Substitutions in a nanobody against a Bacillus phage tail spike protein

Target, a Bacillus phage tail spike protein (possibly one domain of it): MSKANHLLHIVDYKTDQIIGVIQEKNYWNDIRQWEIKNNIDQLEFNTMDGTKESAKLMQQNLIVKQTRDGTFVSYVITESEQDATDRSKKIHALGEHTKLKKAAVIKPQTLQA

Starting nanobody, numbered sequentially along the chain: QVQLVESGGGLVQPRGSLRLSCAASGFTGRPLAMSWYRQAPGKEREMVSTIIRPGGYTNYSDSVKGRFTISRDNAKNTVYLHMNSLKPEDTAVYYCNAWTIRGSPWGQGTQVTVSS

Computed backbone of the complex, before any changes:
Amino acid sequence: MSKANHLLHIVDYKTDQIIGVIQEKNYWNDIRQWEIKNNIDQLEFNTMDGTKESAKLMQQNLIVKQTRDGTFVSYVITESEQDATDRSKKIHALGEHTKLKKAAVIKPQTLQA
Amino acid sequence: QVQLVESGGGLVQPRGSLRLSCAASGFTGRPLAMSWYRQAPGKEREMVSTIIRPGGYTNYSDSVKGRFTISRDNAKNTVYLHMNSLKPEDTAVYYCNAWTIRGSPWGQGTQVTVSS
Repeated sequence: MSKANHLLHIVDYKTDQIIGVIQEKNYWNDIRQWEIKNNIDQLEFNTMDGTKESAKLMQQNLIVKQTRDGTFVSYVITESEQDATDRSKKIHALGEHTKLKKAAVIKPQTLQA
Repeated sequence: QVQLVESGGGLVQPRGSLRLSCAASGFTGRPLAMSWYRQAPGKEREMVSTIIRPGGYTNYSDSVKGRFTISRDNAKNTVYLHMNSLKPEDTAVYYCNAWTIRGSPWGQGTQVTVSS
């Protein structure tokens, strides 16, 4: 059984609602590049093309995952690459930078490519 | 006004049980996740349990697995933490947290004290 912190949640950028989930068994070659010095946080992974969930992996939609300390991080999908040979899709996504104050709600940030 | 209101804390004997509640209101949409954290005196705040809105996926810290259960009342936008087999180490202020794309507000906390 997949643990909650191994799920990739798909969030619709227009509504901020979760519209799908990709379980650990359904994605591979997942790589997070995190470099504090350069303010870089990037995510890429492969999944099967042609599924209900993969159809929701569109530019501007978000990938949200839980980190080990229990907090959630979000990534804006910027690019997808299809490979017809193995019917896979590779997703590239850029992390959002959000500062949270105790007991405060942060205004939405404008997303950049 | 976004509000998270915890309730259900109190004094309980070891091996006792408590149920905490967290009522959420004022959100423009439903949070992606609702979590319980706790903070004991002199310690860092730590995650206890999380429930994710679609599908009801859950996560637990190792220290509470098998003893605590998180659940959600879909109709009331309320999350519960059922705490069983309580130990003195569970003594802490328990905080509710909601995560959304736009922010991650906290409740004011409810004290749980496990003492003979």

Each effect described rests on a predicted complex, so structures and outcomes alike are computed rather than measured.

Round 1. The predicted binding call for L32->I/R102->Y, relative to the starting design, is a large loss. In the starting binder, L32 of CDR1 rests on target strand residues I18, V64 and F72, while R102 of CDR3 forms a salt bridge with target D16. The variant has no reliable placement. Tyrosine removes the charge and isoleucine branches closer to the backbone, and either could be responsible. The starting design remains the current lead.

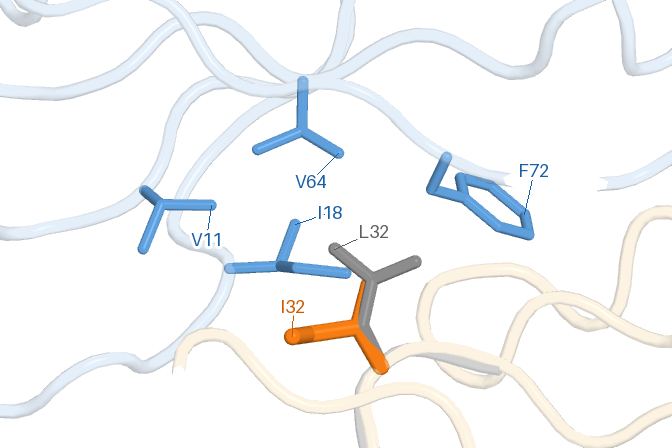
L32->I overlaid on the earlier pose near target V11, I18, V64 and F72, with the old side chain gray, the new one orange and target residues blue. Dashes in these pictures mark polar contacts in a single prediction; the text counts only contacts that most of the models share.

Round 2. Assuming the binder acquires I52->L/R102->K, the complex is predicted to be much less stable. I52, in CDR2, lies against target H9 and F72. Leucine keeps its hydrophobicity, and lysine keeps the charge facing target D16, yet the model cannot place this variant with confidence. Side-chain shape may matter at one or both sites. Neither substitution is kept.

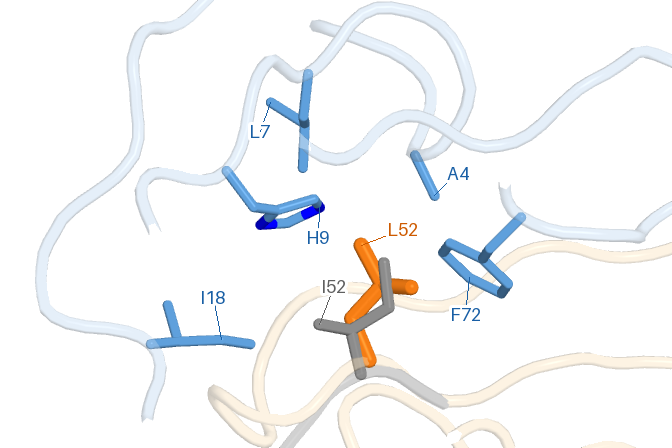
I52->L overlaid on the earlier pose near target L7, H9, I18 and F72.

Round 3. The modelled interface after W99->Y/I101->L is plausibly more stable. Both positions lie in CDR3. Y99 covers target V64 and F72 as the larger tryptophan did, whereas L101 touches only target D16, where isoleucine also reached V11 and L62. The pose shifts, and binder N59 meets target N5. The pair may let the binder seat better, though the local contacts do not explain the gain. This variant becomes the current lead.

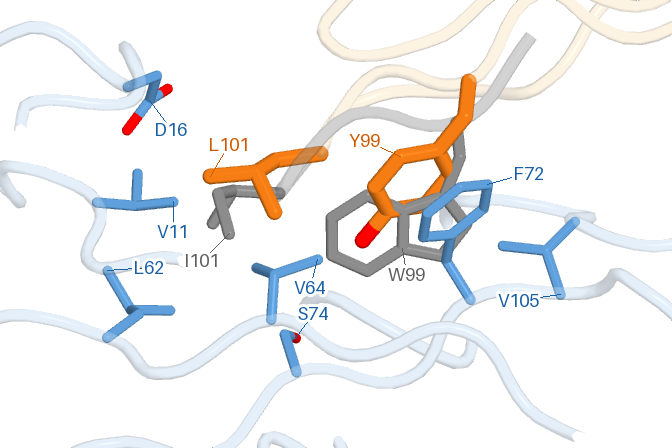
W99->Y/I101->L with target V11, D16, L62, V64 and F72.

Round 4. The predicted binding outcome for R30->Y/S104->H, compared with the current lead, is a large loss. R30 of CDR1 only grazes target Q17, and S104 of CDR3 only brushes target V105. With rings at both positions, no dependable pose emerges. Such faint contacts do not account for the result, and the pair is dropped.

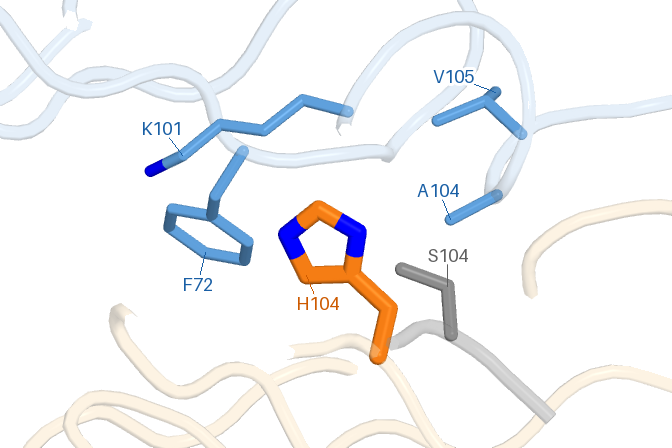
S104->H with target F72, K101, A104 and V105.

Round 5. For P54->L/N97->Y, the computed binding call is a large loss. P54 of CDR2 sits against target I18, while N97 of CDR3 has no lasting target contact. The variant's placement is uncertain. Proline may hold CDR2 in a useful shape, or tyrosine may crowd the base of CDR3. The current lead stands.

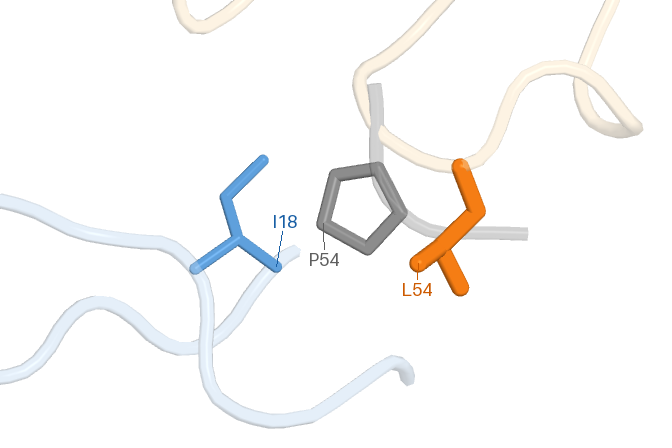
P54->L overlaid on the earlier pose beside target I18.

Round 6. With S35->G/G103->L in the binder, the complex is expected to be about as stable as before. S35 of CDR1 skims target Q66 and F72, and glycine gives this up. Position 103 in CDR3 makes no persistent contact as either residue. As the pose shifts, binder Y37 meets target T71 and binder Y57 meets target H9, while binder T50 and N59 lose their packing with target Q66 and N5, respectively. These exchanges may cancel out. The pair is not carried forward.

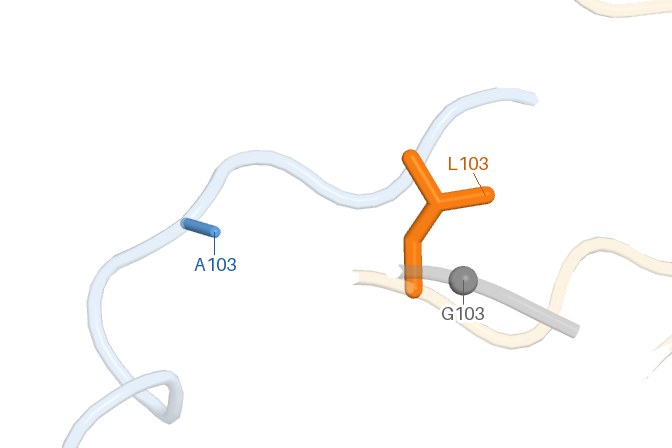
G103->L near target A103.

Round 7. After G55->Y, the predicted interface is plausibly more stable. The CDR2 glycine has no lasting contact, but tyrosine lies along target strand residues I18, I19, G20 and V21 and hydrogen-bonds to the backbone of I19. A flat ring plausibly suits this stretch because target G20 has no side chain to obstruct it. The pose shifts, and binder N59 stops packing against target N5. This single substitution joins the current lead.

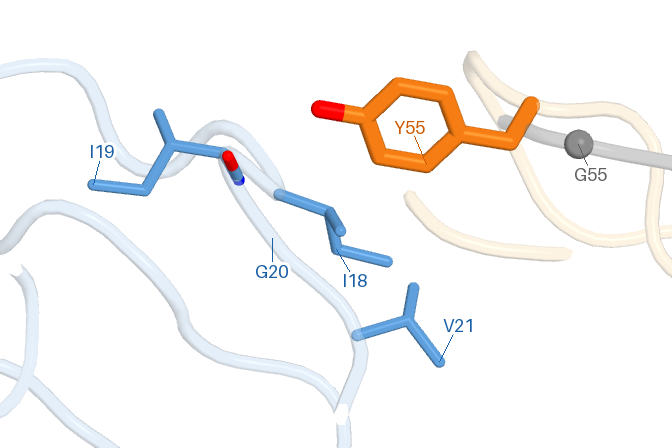
G55->Y with target I18, I19, G20 and V21.

Round 8. Against the current lead, the computed binding outcome for L101->Y is a large loss. In the lead, this CDR3 leucine now touches target D16 and L62. Tyrosine leaves the binder without a trustworthy pose, suggesting that a site that accepts isoleucine or leucine lacks room for a long, rigid ring. L101 stays.

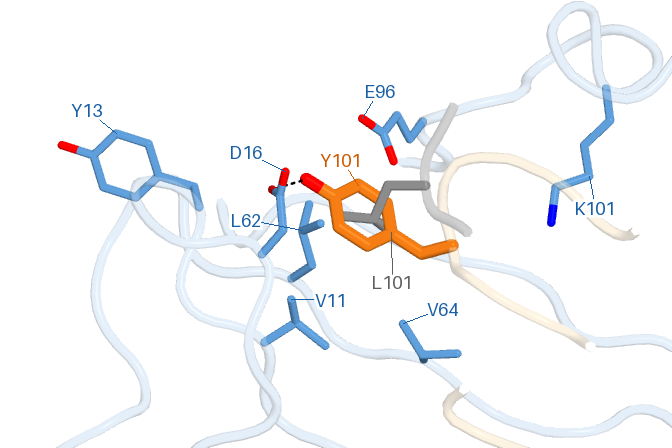
L101->Y with target V11, Y13, D16, L62 and V64.

Round 9. The predicted binding call for Y55->T/R102->I is a large loss. In a shifted pose, T55 reaches only target V21, giving up the rest of the strand and the backbone hydrogen bond. I102 touches target I106 but cannot form the salt bridge with target D16. Both losses probably contribute, although their shares are unknown. The current lead is unchanged.

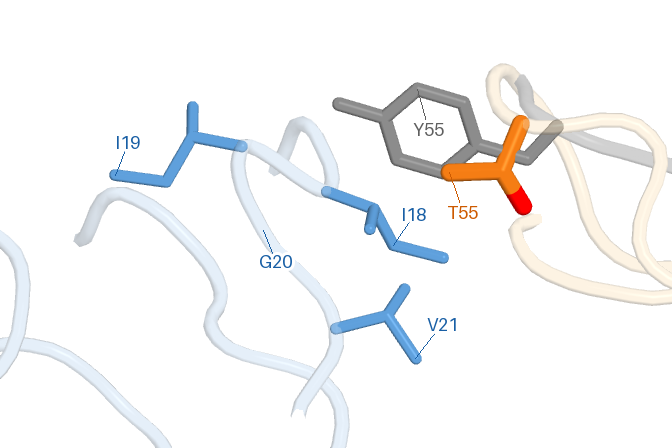
Y55->T with target I18, I19, G20 and V21.

Round 10. Assuming the binder takes on Y57->L/S104->G, the modelled complex is much less stable. Y57 of CDR2 covers target L7 and V21, whereas S104 has no regular partner in the lead. No convincing pose is found. Leucine lacks the broad face and hydroxyl of tyrosine, making position 57 the likelier cause, though the pair does not isolate it. Both are discarded.

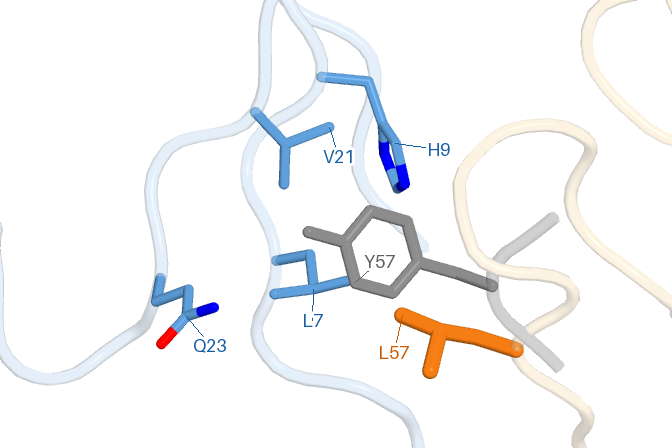
Y57->L with target L7, H9, V21 and Q23.

Round 11. The computed interface after A33->L/R102->S is plausibly much less stable. A33 of CDR1 sets its methyl group against target F72, where leucine may be too large. Serine is too short and lacks the charge to replace the salt bridge with target D16. The variant cannot be placed reliably and is set aside.

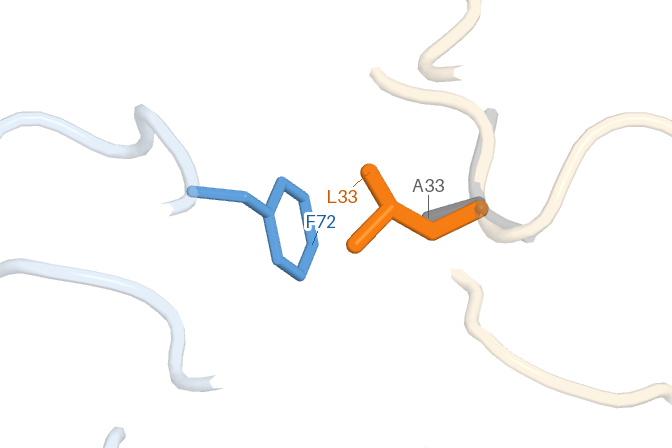
A33->L overlaid on the earlier pose beside target F72.

Round 12. For L101->D, the predicted binding outcome relative to the current lead is a large loss. The leucine contacts with target D16 and L62 give way to an unresolved pose. Aspartate would put a negative charge beside an acidic and a hydrophobic residue, so repulsion and poor solvation are likely explanations. Leucine is retained.

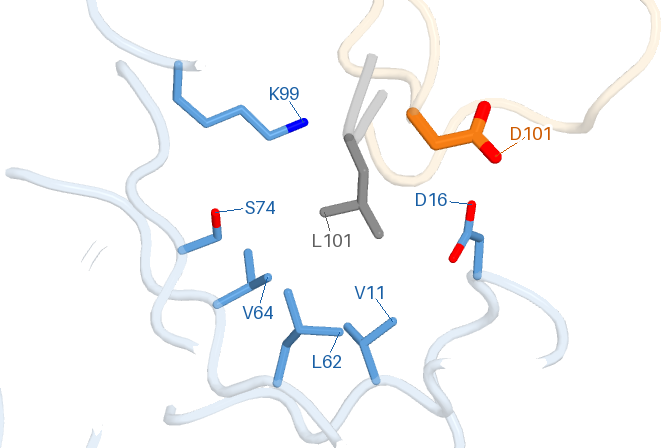
L101->D overlaid on the earlier pose near target V11, D16, L62 and V64.

Round 13. The modelled binding call for G29->R/I52->F is a gain. G29 of CDR1 has no stable contact, but arginine hydrogen-bonds to the backbone of target loop residue K14, lies against target T15 and D16, and adds a second salt bridge to D16. F52 keeps the contacts with target H9 and F72 and extends to Q66, while binder T50 loses touch with F72. Charge pairing and broader aromatic packing could each help, and neither is tested alone. The pair enters the current lead.

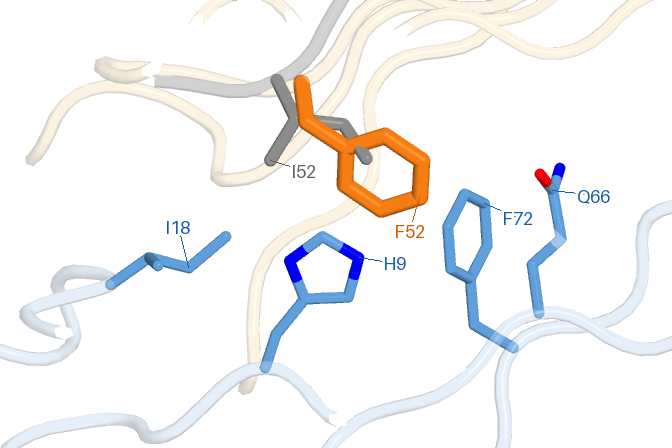
I52->F with target H9, I18, Q66 and F72.

Round 14. If the binder acquires Y55->I/S104->P, the complex is predicted to be much less stable. Y55 spans target I18 to V21 and bonds to the I19 backbone, while S104 has no sustained contact. The variant finds no credible pose. Like threonine, isoleucine lacks the flat ring that seems to suit this strand, but proline could also distort CDR3. Neither is adopted.

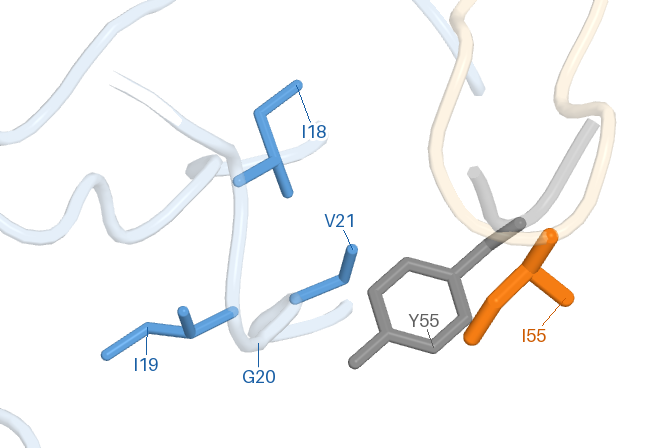
Y55->I overlaid on the earlier pose near target I18, I19, G20 and V21.

Round 15. Following F52->Q/P54->F, the predicted interface is plausibly much less stable. F52 lies against target H9, Q66 and F72, and P54 against target I18. The variant's position is poorly defined. Glutamine brings a polar amide to a largely aromatic patch, and phenylalanine replaces a compact proline that may shape the loop. Either could be at fault, and the current lead is kept.

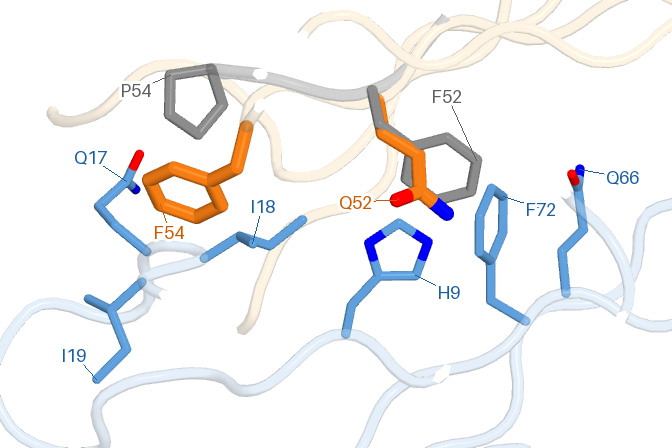
F52->Q/P54->F overlaid on the earlier pose near target H9, I18, Q66 and F72.

Round 16. Beside the current lead, the computed binding outcome for R30->Y/S104->G is a wash. Binder position 30 hydrogen-bonds to target Q17 through its backbone, so tyrosine preserves the bond. Position 104 has no steady partner before or after. This tolerance points toward S104->H in round 4 and Y57->L in round 10 as the damaging substitutions, although the lead has since changed. The pair is not retained.

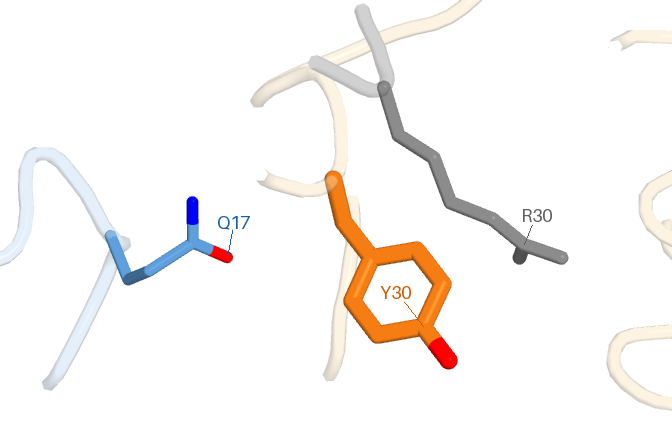
R30->Y beside target Q17.

Round 17. The predicted binding call for L101->G is a loss. Glycine gives up the contacts with target D16 and L62 and makes no lasting new ones. The penalty is milder than for tyrosine or aspartate on an earlier lead, suggesting that a gap here costs less than excess bulk or negative charge. L101 remains.

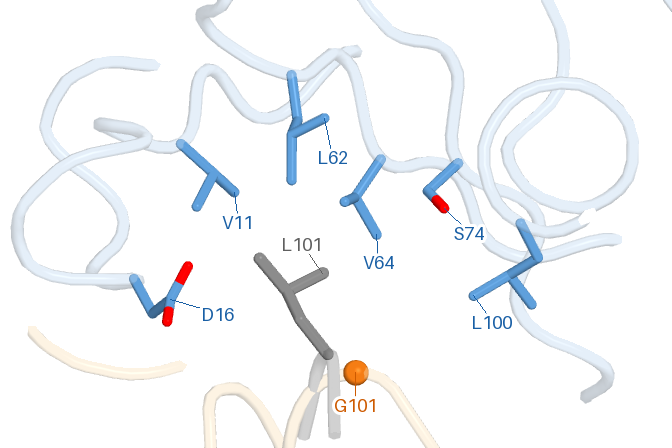
L101->G with target V11, D16, L62 and V64.

Round 18. Assuming the binder carries R30->I/T50->Q, the complex is expected to be much less stable. R30 provides the backbone hydrogen bond to target Q17, while T50 of CDR2 both touches and hydrogen-bonds to target Q66. No reliable pose results. Since position 30 can accept tyrosine, the longer glutamine at 50 is the stronger suspect, though isoleucine is not cleared. The pair is dropped.

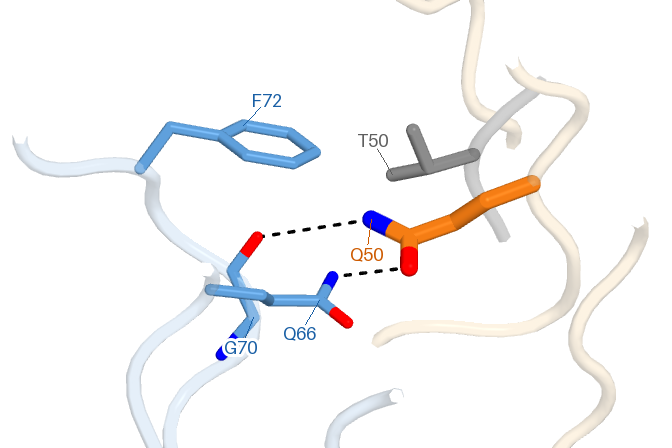
T50->Q with target Q66, G70 and F72.

The best design overall is the lead from round 13, carrying G29->R/I52->F/G55->Y/W99->Y/I101->L. It has a confidently modelled interface and is predicted to bind far better than the starting design.

Final sequence: QVQLVESGGGLVQPRGSLRLSCAASGFTRRPLAMSWYRQAPGKEREMVSTIFRPYGYTNYSDSVKGRFTISRDNAKNTVYLHMNSLKPEDTAVYYCNAYTLRGSPWGQGTQVTVSS

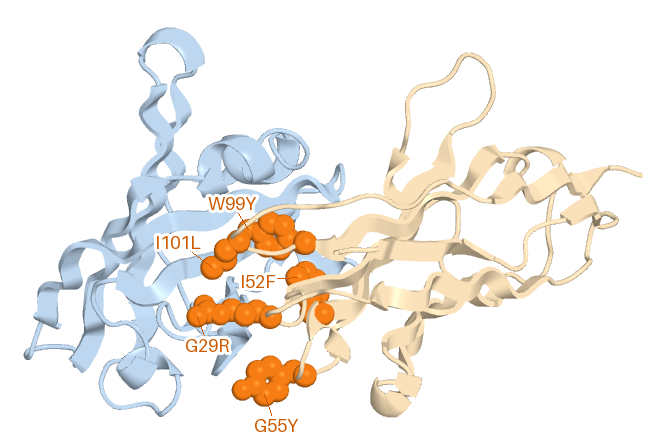
The whole final complex, with the target pale blue, the binder pale orange and side chains that differ from the start as orange spheres.

For this target, the predictions favor aromatic and compact hydrophobic side chains over its strands. Binder A33, F52 and Y99 surround target F72, binder L32 and P54 meet target I18, and binder Y57 covers target L7 and V21. The clearest single gain is tyrosine at binder position 55, along target I18 to V21. Position 101 appears to need a medium aliphatic side chain such as leucine.

Around this packing, the favored design pairs binder R29 and R102 with target D16. Binder T50 and N59 hydrogen-bond to target Q66, and framework Y37 to the backbone of target G70.

The predictions disfavor tyrosine, aspartate and glycine at binder position 101. They also argue for keeping R102, P54, Y55 and Y57 and against enlarging A33 or T50, although those losses all come from paired substitutions. Even a position with little contact may not be free to vary, since binder position 104 tolerates glycine in one pair while histidine and proline appear only in variants with large predicted losses.